# Mutating a nanobody against a Roadblock/LAMTOR2 domain protein

The target was a Roadblock/LAMTOR2 domain-containing protein from Methanomicrobiales.

Target sequence: MTEKHPLREKIQGFIDEIMALEGVEACALVSRDGLVMGKCFEQHIPASTFAAMSATMLASSEASASIVHIKPPHVVLAEADNATILVMGAGSGALITSLLNVSADITSVKGQLTELARRIGEEV

Starting nanobody, numbered sequentially: QVQLQESGGGLVQAGGSLRLSCAASGNTNLVLFYGWYRQAPGKERELVASIFRSGKIDYADSVKGRFTISRDNAKNTVYLQMNSLKPEDTAVYYCAALVSDDSDDSDDSNDMDDYWGQGTQVTVSS

A model of the two together, with the target as the first chain:
């Protein structure tokens, strides 16, 4: 067997689109329970651990929203002085996690990722 | 590392039914996707049915309404129920899995590995 599943190429394409957004330093596509589907990180970064923690961030925010009777959040932002982590649901099967540098326009990146997340959710 | 073993193939008359099984072993908790593929003589291999970790199921148009994919998590087994079989369904059927591989020493941005079974022959006579 030498053929590869077409999902592999689709995931690569989505990673490339995320990384093309201005201000995005790193990203991963992750299952809702924390398995990495694809990533772009520097090799010394433990991407599998980051992916698992990102899934926890999203799940905890959804649980908190439910406790206070608001709709599930679309995005979770962790803003540090020198970078931002942005986690966003992508359908029922996946999520996007990304590292944004200080030059990123958070509102613009969030808008572009929202459309991409919809497309990813149709595939997984 | 995931190992896949298909069973349930055979000879059947048109209009008949078969159920294929794909027993998975190894790191099955890392599987993102299971798929059934088929390859007829002289043709390209094609995806017939798939089931994602999320529970999403897809079928090729040629088998919609006749084939059903399902999963038994307790047995780590994926099934393909094939009803109303036609001679055109004659092929070797392969189970495949996409498994998350998050090794930190990989530079590539796609962290999925393909695993395949050995195949099981399905022959539908007219």

All structures and binding effects here are computed estimates, which only experiments could confirm.

## Candidate 1: S54R, S100M, D102E, D104G

In the binder's CDR3, Ser100 lay against target Leu35 and hydrogen-bonded to the target's Val36 backbone, while Asp102 rested on target Ser48. Ser54 (CDR2) and Asp104 only grazed the target.

Predicted binding was much weaker, so the starting nanobody remained the current lead. Arg54 reached target Gly93, but Met100 lost the hydrogen bond and Glu102 loosened from Ser48. Methionine lacks serine's hydroxyl, which may explain part of the loss.

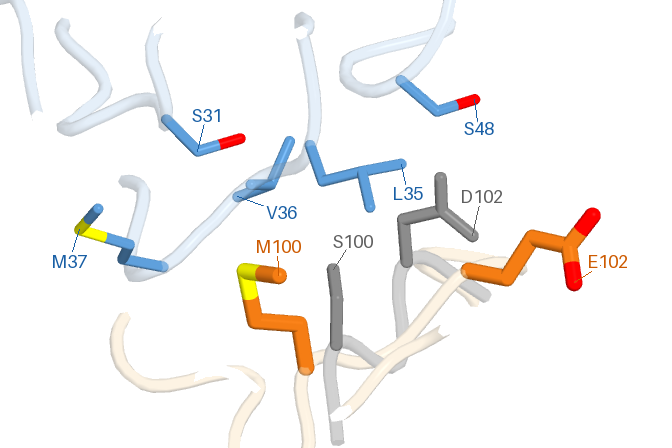
S100M and D102E near target Leu35, Val36 and Ser48, with old side chains gray, new ones orange and target residues blue. In every panel, a dashed line is a polar contact in that particular model; the text counts only contacts that most of the models share.

## Candidate 2: L30R, D101S, N110V

Leu30 (CDR1) skimmed target Leu35, and Asp101 had no lasting contact. Asn110 (CDR3) leaned on the target's helical Arg8 and hydrogen-bonded to its backbone.

The mutations were predicted to boost binding, and this became the current lead. Val110 nestled against target Arg8, Ile11 and Gln12, Arg30 settled onto target Leu35, and binder Asp104 gained hydrogen bonds to the target's Ala47 and Ser48 backbone. Nonpolar packing on the helix plausibly helped, although no mutation was tested alone.

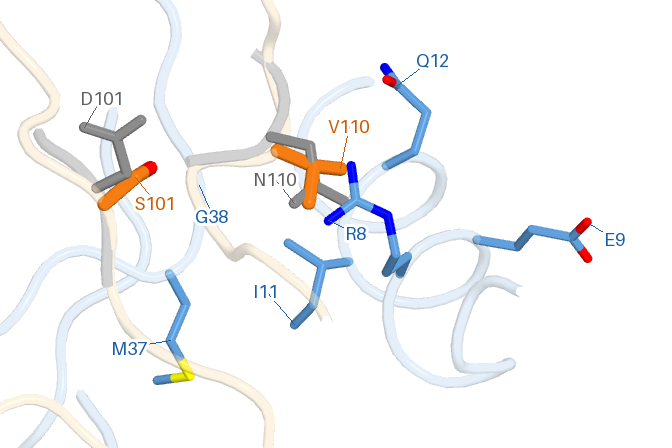
N110V and D101S, with target Arg8, Ile11 and Gln12.

## Candidate 3: S103T, V110L, M112L

Within CDR3, Ser103's backbone hydrogen-bonded to target Lys39, Val110 covered target Arg8, Ile11 and Gln12, and Met112 touched target Arg8, Ile11 and Met37.

This was a poorer predicted binder and was set aside. Leu110 kept valine's partners, but Thr103 lost its hydrogen bond and Leu112 no longer reached Ile11. Methionine's longer, flexible chain may fit better between the target's helix and strand.

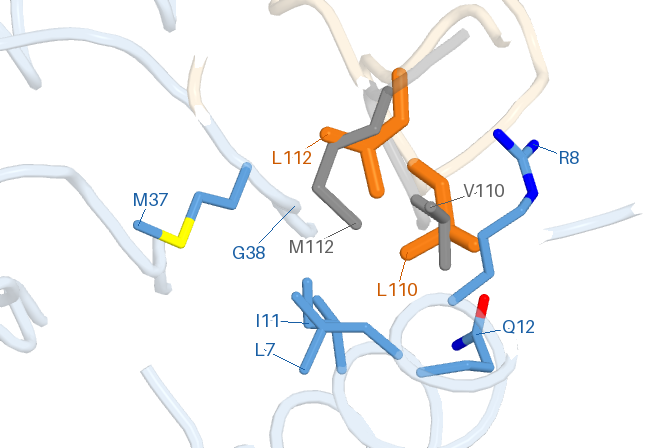
V110L and M112L beside target Arg8, Ile11, Gln12 and Met37.

## Candidate 4: R30Y, S109T, V110L

Arg30 rested on target Leu35 and Val110 on the Arg8 helix. Ser109 hydrogen-bonded to target Gln12, touched Ile15 and paired backbones with Lys39.

Predicted binding was reduced, and the current lead stayed. Tyr30 and Leu110 preserved their contacts, while Thr109 still touched Gln12 but without a hydrogen bond. The added bulk at 109 and 110 may have fitted poorly against the helix.

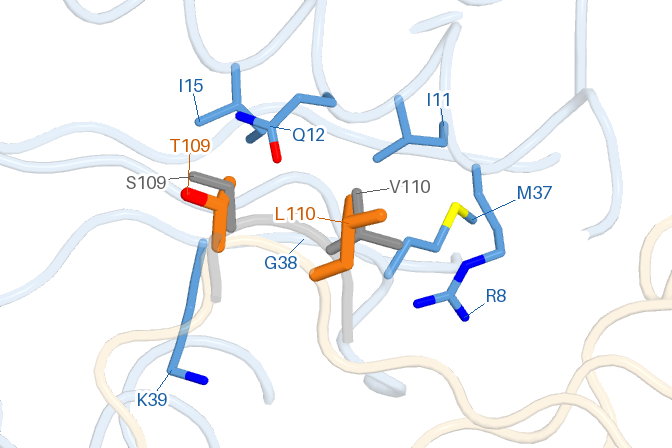
V110L and S109T near target Ile11, Gln12, Ile15 and Lys39.

## Candidate 5: F33M, S106R, D114K

Phe33 (CDR1) lay on target His5, and Ser106 brushed target Lys39. Asp114 (CDR3) touched target Lys4, hydrogen-bonded to the His5 backbone and formed a salt bridge with Arg8.

The result was a predicted loss, and the mutations were dropped. None of the new residues held a stable contact, and binder Tyr37 and Leu98 also left His5. Positive charges were probably ill suited to this basic surface.

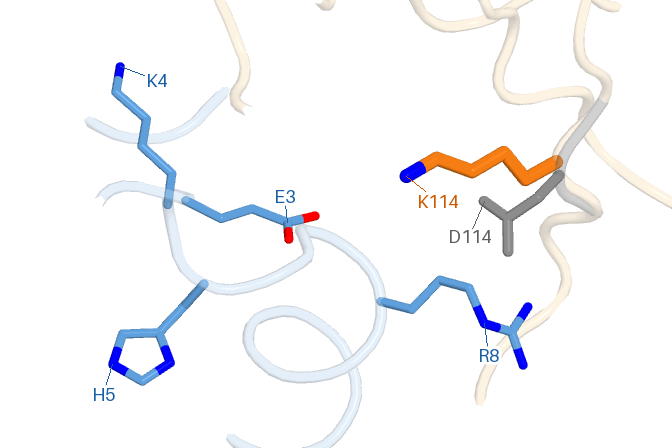
D114K with target Lys4, His5 and Arg8.

## Candidate 6: F52Y, K56P, S103T, D113T

In CDR2, Phe52 and Lys56 both pressed on the target's terminal Val124. Ser103's backbone bonded to target Lys39, and Asp113 grazed target Arg8.

The set was predicted to diminish binding sharply and was discarded. No reliable bound arrangement emerged, so contacts could not explain the result. Proline might have distorted CDR2.

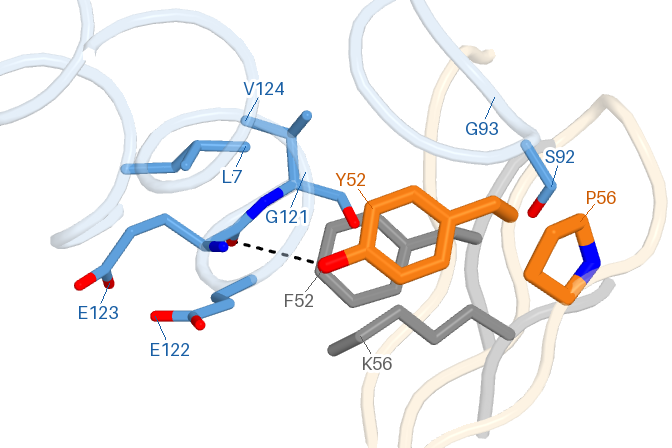
F52Y and K56P near target Leu7, Glu123 and Val124.

## Candidate 7: K56F, S109L, V110Y, M112Q

Lys56 touched target Val124. Ser109, Val110 and Met112 together covered the target's Arg8, Ile11, Gln12, Ile15 and Met37.

A large predicted loss left the current lead in place. Phe56 added target Glu123, but Leu109 kept only its backbone pairing, Tyr110 touched only Gln12, and Gln112 lost Ile11 while bonding to the Met37 backbone. Larger or more polar side chains apparently fitted the helix's nonpolar face badly.

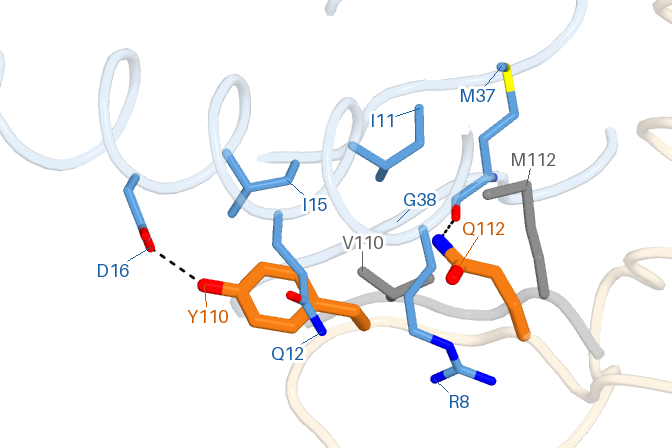
M112Q and V110Y beside target Arg8, Ile11, Gln12 and Met37.

## Candidate 8: R53H, L98Y, S100T

Arg53 (CDR2) formed a salt bridge with target Asp33 and touched Leu35. Leu98 (CDR3) sat on target His5 and Leu7, and Ser100 bonded to the target's Val36 backbone.

Predicted binding was weaker, and nothing was carried forward. Thr100 preserved serine's contacts, but Tyr98 lost Leu7, and His53 left Leu35 and made only a hydrogen bond in place of the salt bridge. Shorter, mostly neutral histidine probably complemented Asp33 less well.

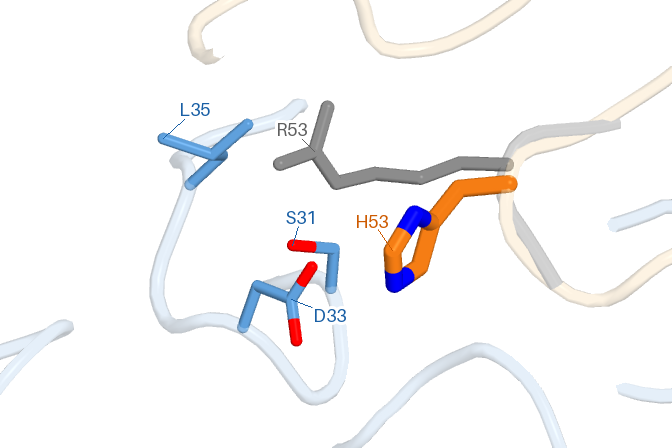
R53H with target Ser31, Asp33 and Leu35.

## Candidate 9: N29D, F33W, D111S

Asn29 (CDR1) skimmed target Leu35, and Phe33 lay on target His5. Asp111 (CDR3) touched target Val36, paired backbones with Met37 and formed a salt bridge with Lys39.

Predicted binding was improved, making this the current lead. Asp29 remained peripheral and Trp33 stayed on His5. Ser111 kept Val36 and the backbone pairing but gave up the salt bridge. The contacts did not explain the gain, though a larger ring at 33 or less charge to desolvate at 111 could have contributed.

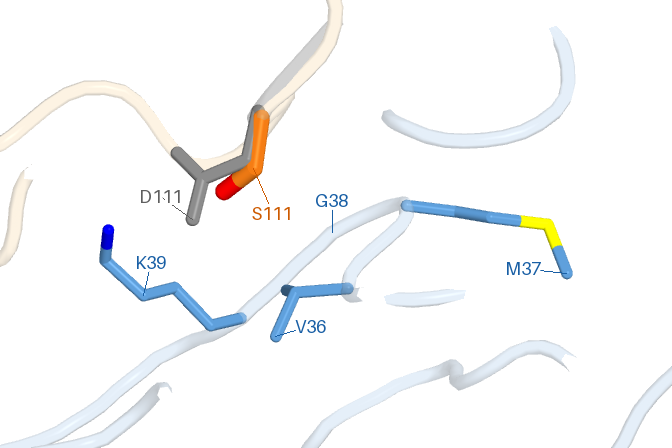
D111S along target Val36, Met37 and Lys39.

## Candidate 10: S54L, L98Y, D102E, S111V

Ser54 and Asp102 only brushed the target. Leu98 covered target His5 and Leu7, while Ser111 lay along target Val36 and Met37.

The candidate was a poorer predicted binder and was not kept. Leu54 reached target Arg32, Asp33 and Gly93, and Val111 spread from target Val36 to Lys39, but Glu102 made no lasting contact. Tyr98 shifted to target Arg8, and losing Leu7 again may have outweighed the added packing.

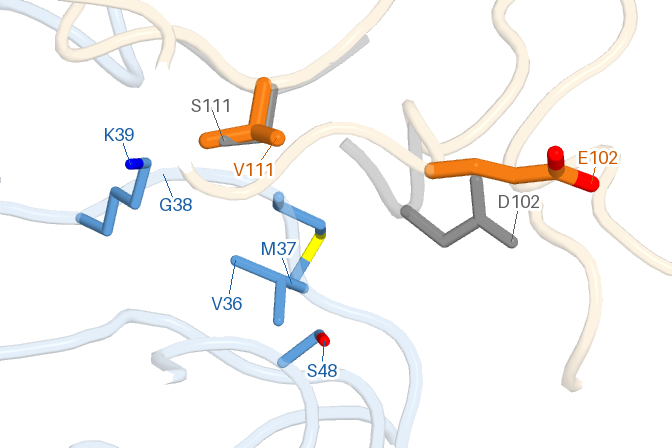
S111V and D102E, with target Val36, Met37, Lys39 and Ser48.

## Candidate 11: L32I, F52L, S103D, D114E

Leu32 (CDR1) rested on target Leu35 and Met37, and Phe52 on target Glu123 and Val124. Ser103's backbone bonded to target Lys39, and Asp114 formed a salt bridge with target Arg8.

This was a better predicted binder and became the current lead. Ile32 kept both partners and Leu52 kept Val124, while Asp103 and Glu114 only grazed the target. Binder Asp108 took over the Arg8 salt bridge, and binder Leu98 also met Arg8. The benefit may have come from this rearrangement.

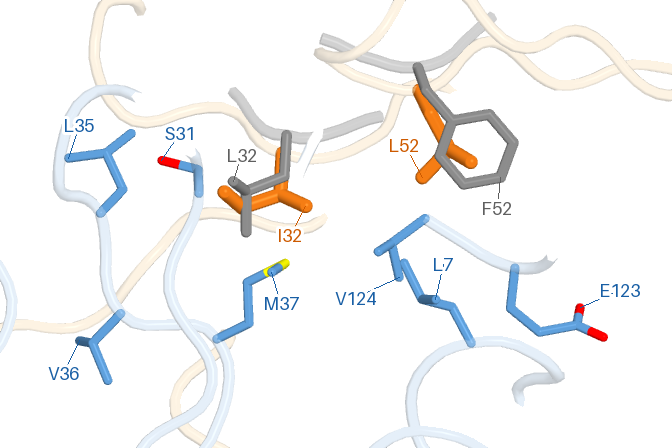
L32I and F52L near target Leu35, Met37, Glu123 and Val124.

## Candidate 12: R30G, I32L, M112P, E114L

Arg30 and Ile32 shared target Leu35, and Glu114 skimmed target His5. Met112 reached target Leu7, Arg8, Ile11 and Met37.

Predicted binding was greatly reduced, so the current lead stood. Leu32 kept its contacts and Leu114 met His5, but Gly30 hardly reached Leu35, Pro112 retained only Arg8, and binder Asp108 lost its salt bridge. Proline was probably too short to fill methionine's hydrophobic site.

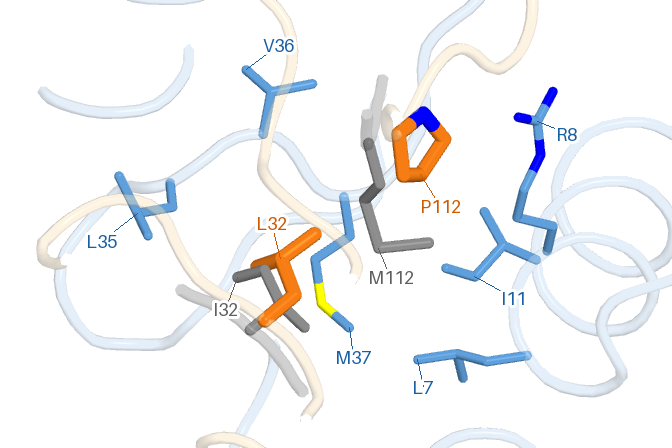
M112P and I32L among target Leu7, Arg8, Ile11, Leu35 and Met37.

## Candidate 13: R53P, S54L, D104T, S109V

Arg53 paired with target Asp33, and Ser54 bonded to the target's Val124 backbone. Asp104 hydrogen-bonded to target Ala47 and Ser48, and Ser109 touched target Ile15 and Lys39.

The mutations brought a large predicted loss and were abandoned. Leu54 met target Arg32 and Gly93, and Val109 added target Gln12, but Pro53 lost contact and Thr104 only grazed Ser48. Removing polar anchors likely mattered, particularly as aspartate is well suited to capping a helix start such as Ala47–Ser48.

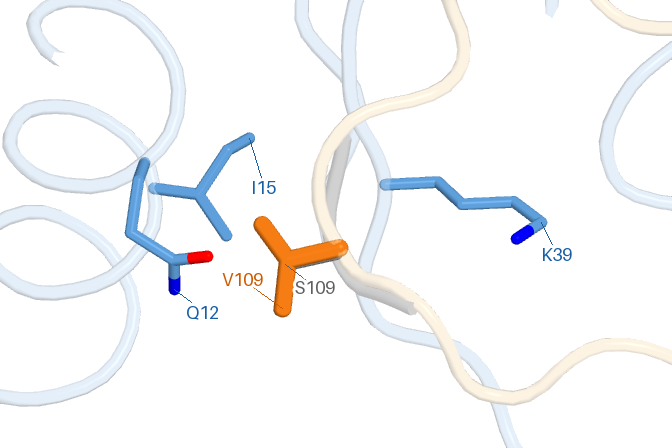
S109V beside target Gln12, Ile15 and Lys39.

## Candidate 14: D29N, L52A, S100E, S111D

Asp29 brushed target Leu35, and Leu52 lay on target Val124. Ser100 bonded to the target's Val36 backbone, and Ser111 touched target Val36 and Met37.

This was a far poorer predicted binder, and the current lead was retained. Asn29 changed little and Glu100 kept the hydrogen bond, but Ala52 nearly lost Val124. Asp111 regained the salt bridge to target Lys39 while losing its packing. That ion pair seemingly could not offset the lost nonpolar contact.

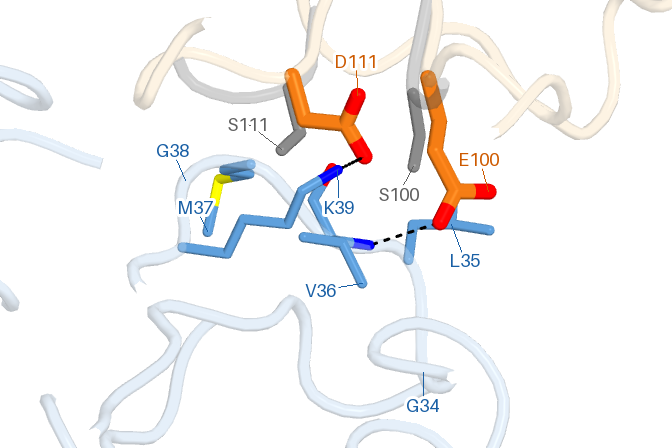
S111D and S100E along target Leu35, Val36, Met37 and Lys39.

## Candidate 15: I32L, L98R, D102N

Ile32 touched target Leu35 and Met37, Leu98 covered target His5, Leu7 and Arg8, and Asp102 skimmed target Ser48.

The changes were predicted to diminish binding and were not adopted. Leu32 and Asn102 matched their predecessors' contacts. Arg98 hydrogen-bonded to His5 but left Arg8, and binder Trp33 lost His5. A positive charge beside the target's arginine was a plausible cause.

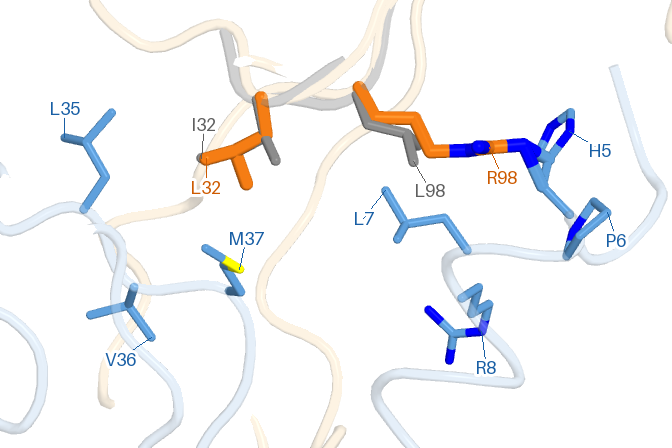
L98R and I32L near target His5, Leu7, Arg8, Leu35 and Met37.

## Candidate 16: I32F, V110I, D113E

Ile32 lay on target Leu35 and Met37, Val110 touched target Arg8 and Gln12, and Asp113 grazed that arginine.

Predicted binding was much weaker, leaving the current lead unchanged. Phe32 traded Leu35 for target Leu7 and Val124, Ile110 added target Ile11, and Glu113 lost contact. Binder Asp108's salt bridge also disappeared, suggesting that the extra bulk disturbed neighboring interactions.

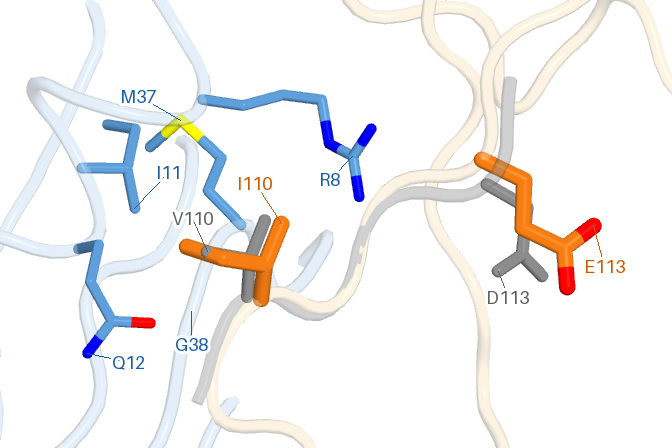
V110I and D113E, with target Arg8, Ile11 and Gln12.

## Candidate 17: W33N, S100W, S109Y

Trp33 covered target His5 and Leu7. Ser100 sat against target Leu35 and Val36, and Ser109 against target Ile15 and Lys39.

The predicted loss was large, and the candidate was discarded. The complex could not be modelled with confidence, leaving no contacts to interpret. Removing one ring and putting others at two small serine sites may have spoiled the fit.

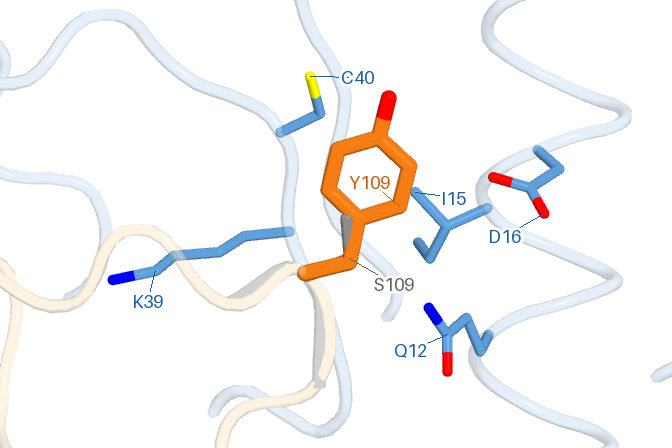
S109Y near target Gln12, Ile15 and Lys39.

## Candidate 18: L98A, S109V, V110L, E114S

Leu98 covered target His5, Leu7 and Arg8, and Glu114 skimmed that histidine. Ser109 touched target Ile15 and Lys39, and Val110 touched target Arg8 and Gln12.

Predicted binding was reduced, and the current lead was kept. Ala98 retained only His5, Val109 added Gln12, Leu110 exchanged Gln12 for target Ile11, and Ser114 stayed marginal. Binder Asp108 and Met112 both lost Arg8, so a looser hold on that residue probably contributed.

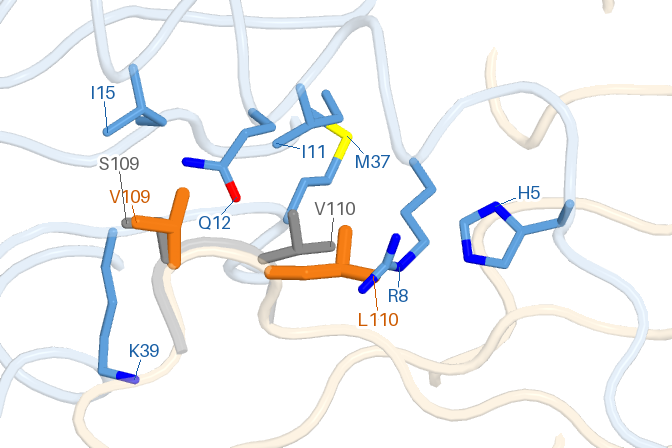
S109V and V110L beside target Arg8, Ile11, Gln12 and Ile15.

## What the predictions favor for this target

The best design was candidate 11, a far better predicted binder than the starting nanobody, with a confidently modelled interface. It carried N29D, L30R, L32I, F33W, F52L, D101S, S103D, N110V, D111S and D114E.

Final sequence: QVQLQESGGGLVQAGGSLRLSCAASGNTDRVIWYGWYRQAPGKERELVASILRSGKIDYADSVKGRFTISRDNAKNTVYLQMNSLKPEDTAVYYCAALVSSDDDDSDDSVSMDEYWGQGTQVTVSS

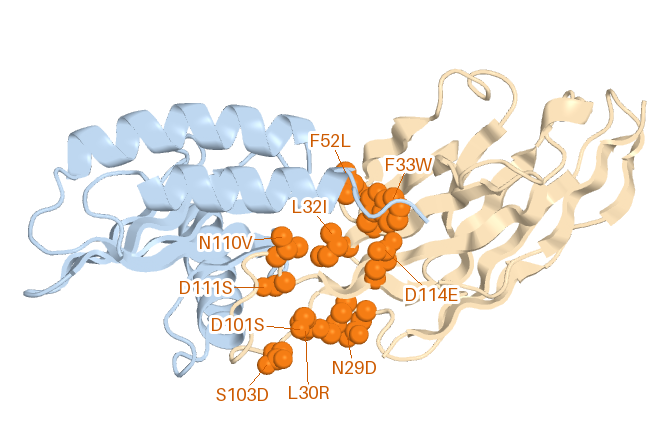
The whole final complex, with the target pale blue, the binder pale orange and side chains that differ from the start as orange spheres.

Because mutations came in groups, individual preferences remain inferences. The predictions favored well-fitted nonpolar side chains on the target's first helix and neighboring strand. The binder's Trp33 and Leu98 covered target His5 and Leu7, flexible Met112 spanned target Ile11 and Met37, and compact Val110 met target Arg8 and Gln12. Binder Ile32 and Leu52 covered target Leu35, Met37 and Val124.

Small residues were favored along that strand, where binder Ser100, Ser109 and Ser111 bonded to the backbone of target Val36, Lys39 and Met37, respectively. The useful charges appeared to be binder Arg53 against target Asp33, binder Asp108 against target Arg8, and binder Asp104 at target Ala47 and Ser48.

The predictions argued against enlarging binder positions 100, 109 and 110, shortening Leu52, Leu98 or Met112, introducing proline at the interface, and placing positive charge near target Arg8. They favored preserving this close fit over simply adding contacts.